The target is ThiS from Acidobacteriota, a small sulfur-carrier protein of thiamine biosynthesis.

Target sequence: MKVLVNGEQREIEPGTRLRTLVSELELKPDRIAIELNRRILRKADWDSTELAEGDAVEVVSFVGGGAGLV

The starting design is an 80-residue minibinder: DFFEKISLEELIELAKKENIGYKKAKDGTYIFAFALKDEYGYALVDEMVKKNLPDYDYRLYHLKDDGIVVLQLFPKEKNQ

Here is the predicted structure of the unmutated complex.
């Protein structure tokens, strides 16, 4: 099935949970917030949130002006 | 106070320089994630939005277990 991640289409296994997607993207959970279909989700909900066809996921990073790239 | 007189553009610039997550979603929604560890931070952000950005519809989330406050600002008319 296909979902949008930061506006970019990505194919994932049907039944993939949001926590699994975050892990596959190699994201650090303590440095991001997740919007699913224009709703912000708590990290506690990531394990129980099953992605559906055409879901839109936006990742907001706490990088603070790219401090990690210096 | 620091949030007393802040425009949307100034808030975006602040987010780029501080530990505030910022993103403009593809549908034009502005998302700010504040690393605020207590309920005082939620009230501060809420008051800031009401005072400085009264023309924006918004949602405010207090993700207490995550230690963040998330602000969604919905875009106003295109002529702004």
């Amino acid at each position: 099935m296909k979902v949008l991640v930061n506006g970019e289409q990505r194919e994932i296994e049907p039944g993939t949970r949001l926590r699994t997607l975050v892990s596959e993207l190699e994201l650090k959970p303590d440095r991001i917030a997740i919007e699913l279909n224009r709703r912000i989700l708590r990290k506690a909900d990531w394990d129980s949130t099953e992605l559906a066809e055409g879901d839109a996921v936006e990742v907001v990073s706490f990088v603070g002006g790219g401090a990690g790239l210096v | 106070d620091f949030f007393e007189k802040i425009s949307l553009e100034e808030l975006i610039e602040l987010a780029k320089k501080e530990n505030i997550g910022y993103k403009k979603a593809k549908d034009g929604t502005y998302i700010f994630a504040f690393a605020l560890k207590d309920e005082y931070g939620y009230a501060l952000v809420d008051e800031m939005v009401k005072k400085n950005l009264p023309d924006y519809d918004y949602r405010l989330y207090h993700l207490k277990d995550d230690g963040i406050v998330v602000l969604q600002l919905f875009p106003k008319e295109k002529n702004q």

The site on the target spans several strands and their neighboring loops. It offers hydrophobic side chains at I40, V60 and F62, acidic ones at E35 and E58, a polar one at N6, and basic ones at R38, R39, R42 and K43. The binder meets this surface mainly with its own strands. Each variant is made from the incumbent, the best design so far. All structures and outcomes here are computed rather than measured, with each effect judged by comparing how predicted interfaces score.

What happens when K16E reverses a charge in the binder's first helix? Predicted affinity stays about the same. Neither lysine nor glutamate keeps a steady contact with the target here. Elsewhere, binder F34 picks up target L69, and binder D66 trades its hydrogen bond to the backbone of target K43 for a salt bridge, with no net benefit. The starting design remains the incumbent.

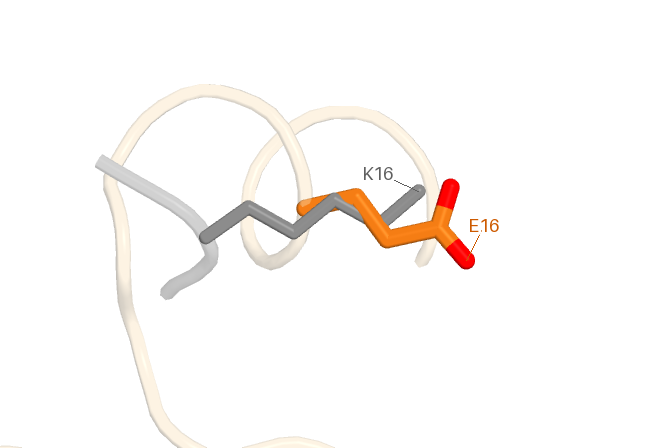
K16E, with the old side chain in gray and the new in orange; target residues, blue in these close-ups, are too distant to appear here. Dashes in these pictures mark polar contacts in a single prediction; some don't hold up in repeat predictions, and the text doesn't count them.

Does it matter if F74N replaces an aromatic ring in a binder loop with a small amide? The mutation is predicted to be tolerated, though it is not kept. The phenylalanine rests against target R38, while the asparagine only grazes it, which suggests that this packing contributes little.

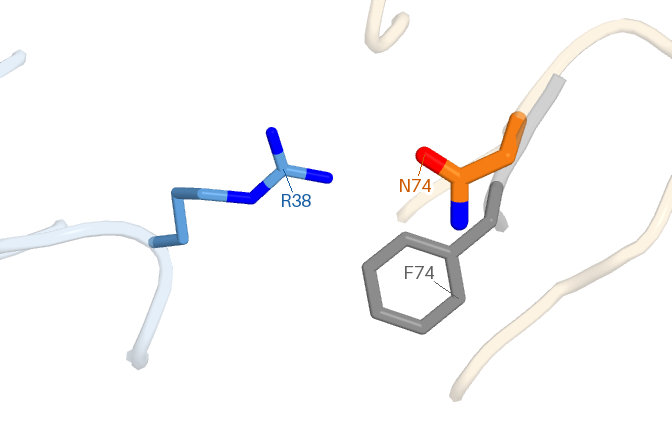
F74N beside target R38.

How does R59F, on the binder's third strand, fare? The variant is inferior by the score. The arginine hydrogen-bonds to the backbone of target R38, although it sits near the like charge of target R39. Phenylalanine removes both the repulsion and the hydrogen-bond donor, and the model no longer places the binder with confidence. A long polar side chain may suit this spot better than a ring.

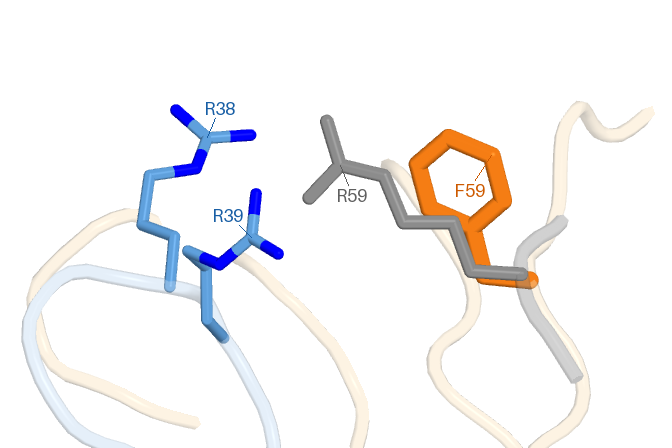
R59F with target R38 and R39.

What about K16T, which puts a small neutral residue in the first helix? The score hardly moves, and the incumbent stands. Threonine, like lysine and glutamate, finds no lasting partner on the target, so charge at this position seems unimportant to the interface.

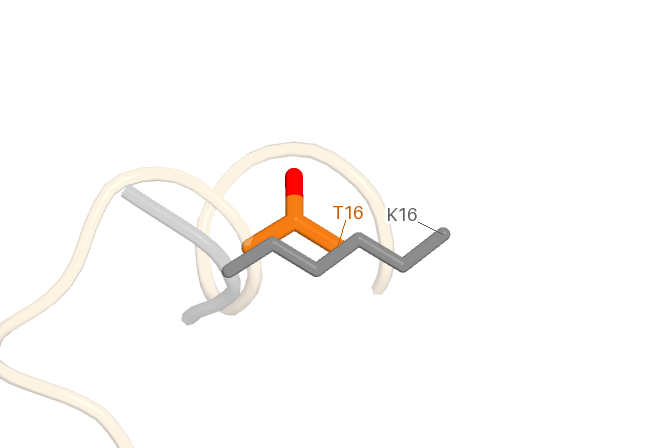
K16T, with no target residue near enough to draw.

Does shortening an acidic loop residue with E18D change anything? By the model, the variant is about as likely to bind as the incumbent, and it is not adopted. Neither side chain steadily touches the target. Binder K23 gains packing against target E58 and binder K26 a hydrogen bond to the backbone of target G7, so added contacts need not mean a higher score.

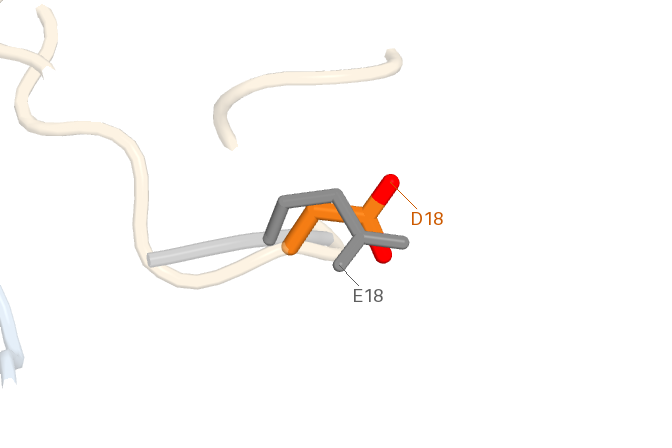
E18D, with no target residue in drawing range.

What does a similar shortening, Q72N, do on the fourth strand? Predicted affinity decreases. The glutamine hydrogen-bonds to target E35 and the backbone of target R38 while lying against target I40. With asparagine, no reliable binding arrangement emerges. The amide is still there, so the likely problem is that it can no longer reach its partners.

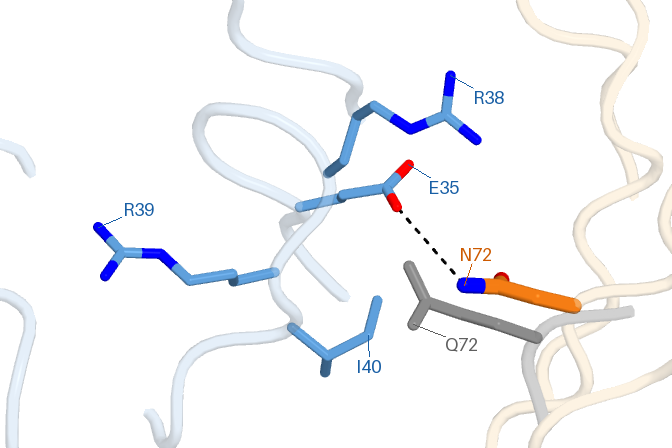
Q72N among target E35, R38, R39 and I40.

And if Q72E keeps the length but changes the chemistry? This is predicted to be severely damaging, and the binder's placement is again uncertain. Glutamate cannot donate hydrogen bonds as glutamine does, and it would bring a negative charge close to target E35. Together, the two variants suggest that position 72 needs both reach and a donor, and the glutamine stays.

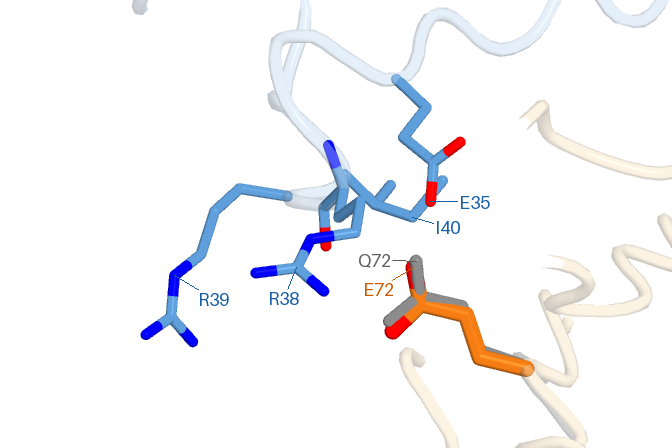
Q72E among target E35, R38, R39 and I40.

What follows when A33R puts a long, charged side chain on the second strand? The design becomes far less likely to bind, by the model. Binder A33 sits against target F62, whereas the arginine variant yields no trustworthy complex to inspect. Arginine probably crowds this hydrophobic spot and buries a charge there.

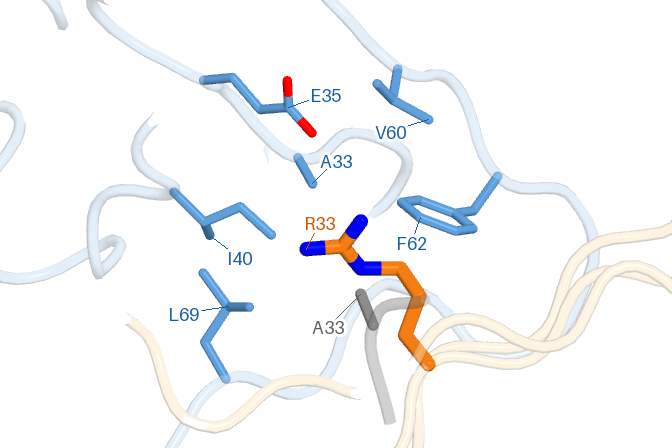
Binder mutation A33R with target A33, E35, I40, V60, F62 and L69.

What about going smaller, with A33G? Predicted affinity is essentially unchanged, and alanine is retained. Glycine scarcely reaches target F62, and the binder shifts. Binder T29 gains a hydrogen bond to target E35, binder Q72 loses its packing against target I40, and binder D66 swaps its hydrogen bond with target K43 for a salt bridge. The interface appears able to rearrange around a missing methyl group.

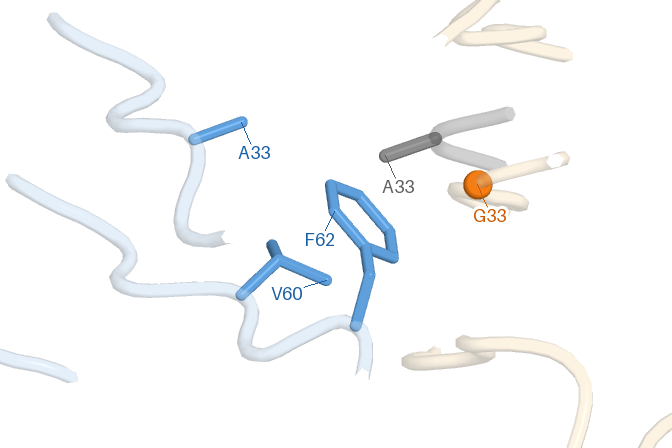
Binder mutation A33G with target A33, V60 and F62.

How does the first strand respond to the hydrophobic substitution K23I? The variant scores about level with the incumbent and does not replace it. Lysine forms a salt bridge with target E58, hydrogen-bonds to target N6 and the V59 backbone, and leans on target V60. Isoleucine simply packs against N6 and V60, while binder I31 gains contact with E58. Binder R59 also loses both its hydrogen bond and its closeness to target R39. New packing and reduced repulsion may offset the lost polar contacts.

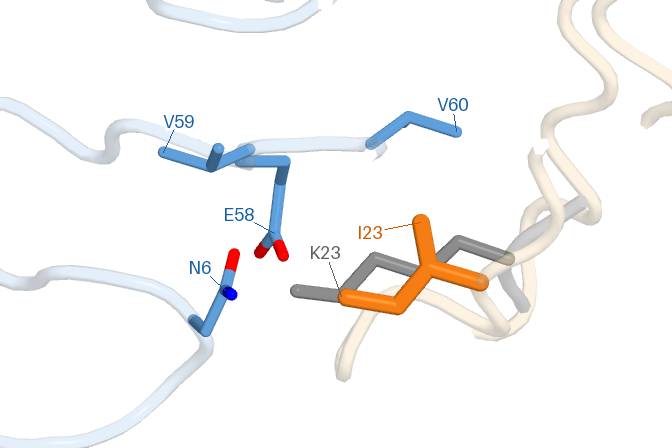
K23I with target N6, E58, V59 and V60.

What if the charge is kept, with K23R? Predicted affinity increases, and this variant becomes the incumbent. Arginine preserves the salt bridge to target E58, lies against target N6, and hydrogen-bonds to both the side chain and backbone of N6, while the bond to target V59 goes. Its broad guanidinium group can donate hydrogen bonds in several directions, which plausibly lets it span N6 and E58 better than lysine does.

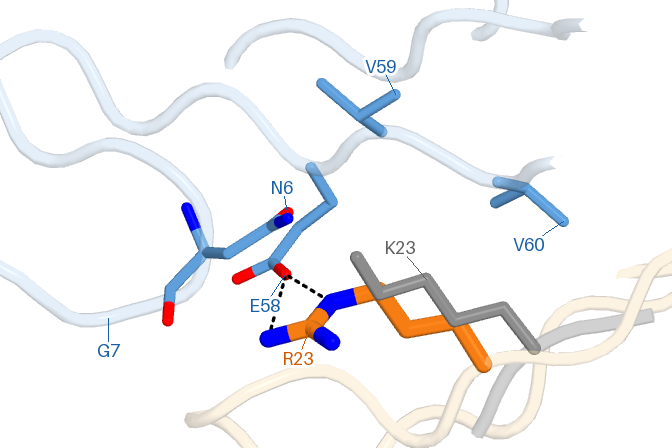
K23R with target N6, G7, E58, V59 and V60.

What comes of offering target F62 an aromatic neighbor through binder mutation A33Y? It is predicted to impair binding greatly. The alanine's contact with F62 gives way to a complex that the model cannot settle. Since glycine is tolerated here while arginine and tyrosine are both damaging, lack of room is the simplest explanation.

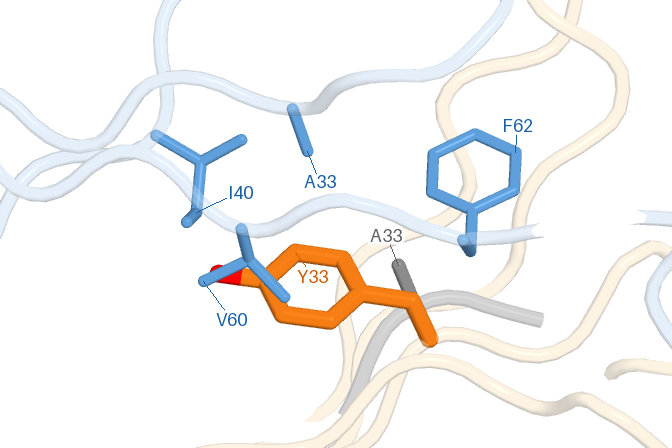
Binder mutation A33Y with target A33, I40, V60 and F62.

Does removing a hydroxyl from the first strand with Y22F make a difference? The mutation is neutral by the score and is not carried forward. Either ring only brushes target V60 and S61, so the hydroxyl appears to do little at the interface.

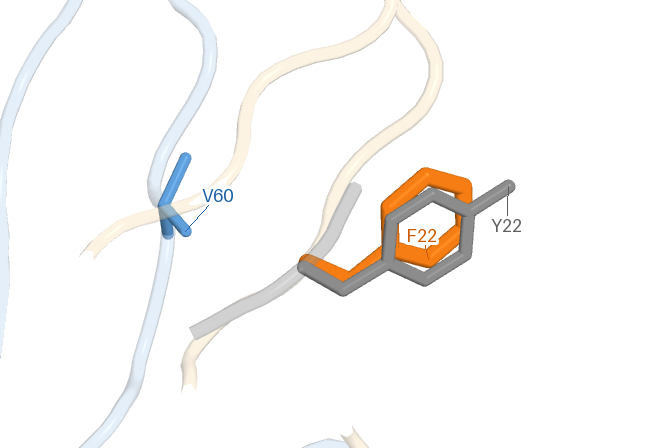
Y22F near target V60.

How does the charge reversal K64E play out in a binder loop? It is predicted to be tolerated, leaving the incumbent in place. Although the site has several basic residues, neither lysine nor glutamate makes a persistent target contact from here. A complementary charge presumably needs a partner within reach.

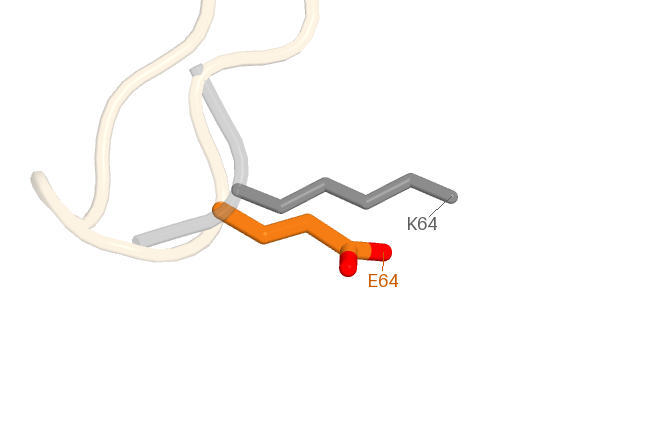
K64E, with no target residue close enough to show.

What does one extra methyl group do when V70I alters the binder's fourth strand? The variant is less likely to bind, by the model. Valine packs against target I40, and isoleucine reaches target A33 as well. However, binder A33 loses target F62, binder Q72 loses target I40, and binder D66 loses its hydrogen bond to the target K43 backbone. The added bulk may wedge the surfaces apart, though A33G gives up similar contacts without penalty, so those losses are not a full explanation.

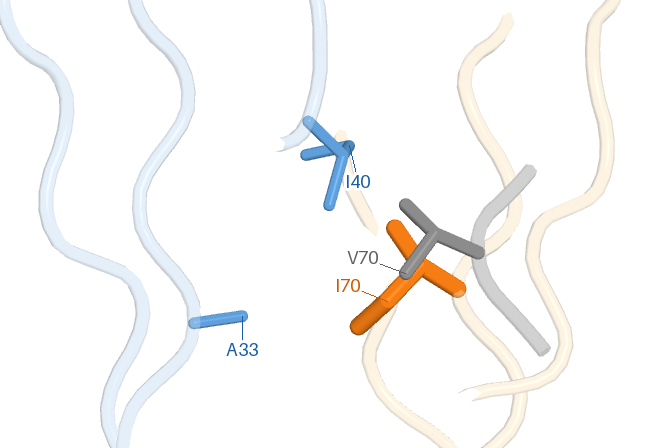
Binder mutation V70I with target A33 and I40.

What is the effect of H62F on the binder's third strand? It is predicted to be advantageous, and it joins K23R in the incumbent. Neither histidine nor phenylalanine holds a steady target contact, so direct interactions do not explain the gain. Elsewhere, binder E18 and I20 now pack against L69 in the target's C-terminal tail, while binder F74 leaves target R38. The mutation may adjust the binder's own packing in a way that helps it receive the tail.

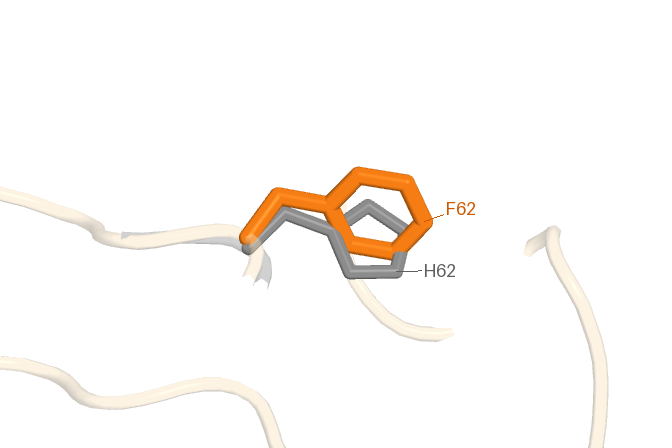
Binder mutation H62F, with no target residue near enough to draw.

How does A25K, which adds length and charge to the first strand, compare? It is superior by the score and is carried forward. Alanine touches only target E58. Lysine keeps that contact and extends to target E35, packing against it and forming a salt bridge. It also approaches the positive charge of target R38, but the attraction to the acidic patch seems to outweigh that cost.

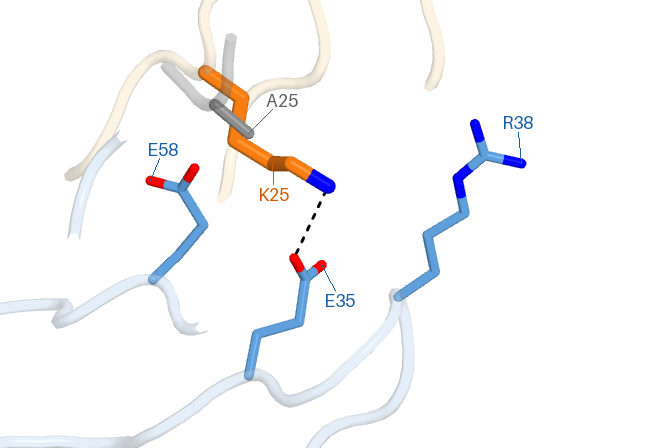
A25K with target E35, R38 and E58.

What happens when G41I adds a branched side chain to the binder's second helix? Predicted affinity decreases sharply, so glycine stays. In the incumbent, its backbone hydrogen-bonds to the backbone of target V70, at the tip of the tail. Isoleucine has no stable target contact. Binder F3 also loses target V70, binder I20 loses target L69, and binder N19 loses its hydrogen bond to the target G66 backbone. The side chain probably fills space that the tail would occupy.

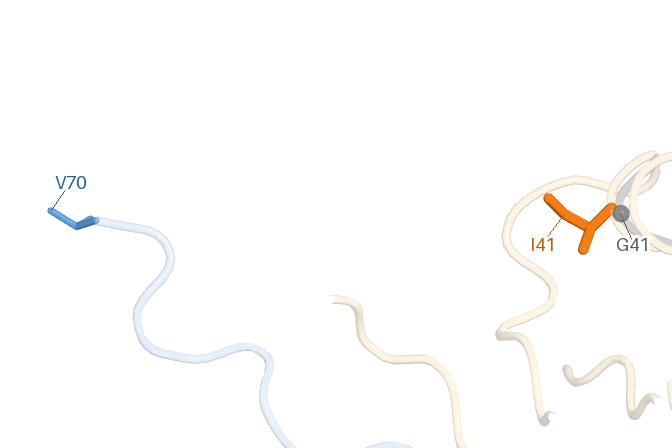
G41I beside target V70.

The best design overall carries K23R/A25K/H62F. It is far superior to the starting design by the score, and its interface is predicted with confidence.

Final sequence: DFFEKISLEELIELAKKENIGYRKKKDGTYIFAFALKDEYGYALVDEMVKKNLPDYDYRLYFLKDDGIVVLQLFPKEKNQ

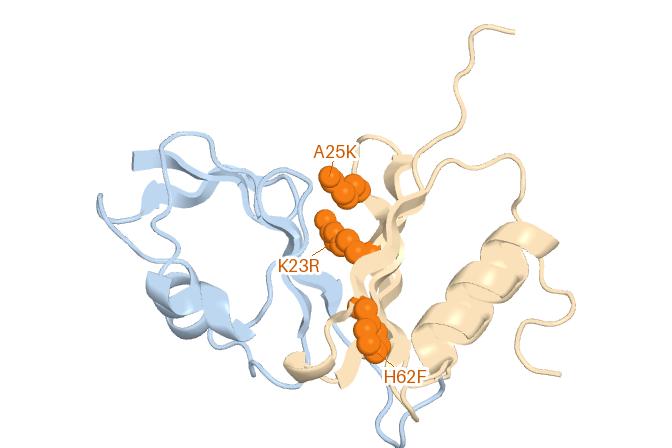
The final complex, with the target in pale blue, the binder in pale orange, and the K23R/A25K/H62F side chains as orange spheres.

For this target, the predictions favor long, positively charged side chains on the binder's first strand: arginine at 23 for target N6 and E58, and lysine at 25 for target E35. They also favor glutamine at binder position 72, with the reach and donor chemistry to link target E35 and the R38 backbone. Shortening it or making it acidic is best avoided. Arginine is preferred to phenylalanine at binder position 59, although it is not among the final contacts and the reason remains uncertain.

Over the target's hydrophobic patch, the predictions favor a close fit without added bulk. Binder I31 covers target V60, binder Y61 and V70 meet target I40, and binder A33 rests against target F62. Binder position 33 does best when small, and position 70 prefers valine to isoleucine. Beyond this patch, binder D66 pairs with target K43, while the charge changes tried at binder positions 16 and 64 make little difference.

The favored design also holds the target's tail. Binder E18 and I20 meet target L69, binder F3, F34, L36, K37, L44 and V45 surround target V70, and binder A35 and G41 supply backbone hydrogen bonds. The predictions favor phenylalanine at binder position 62, apparently for an indirect effect, and glycine at 41, where a bulky side chain is likely to shut the tail out.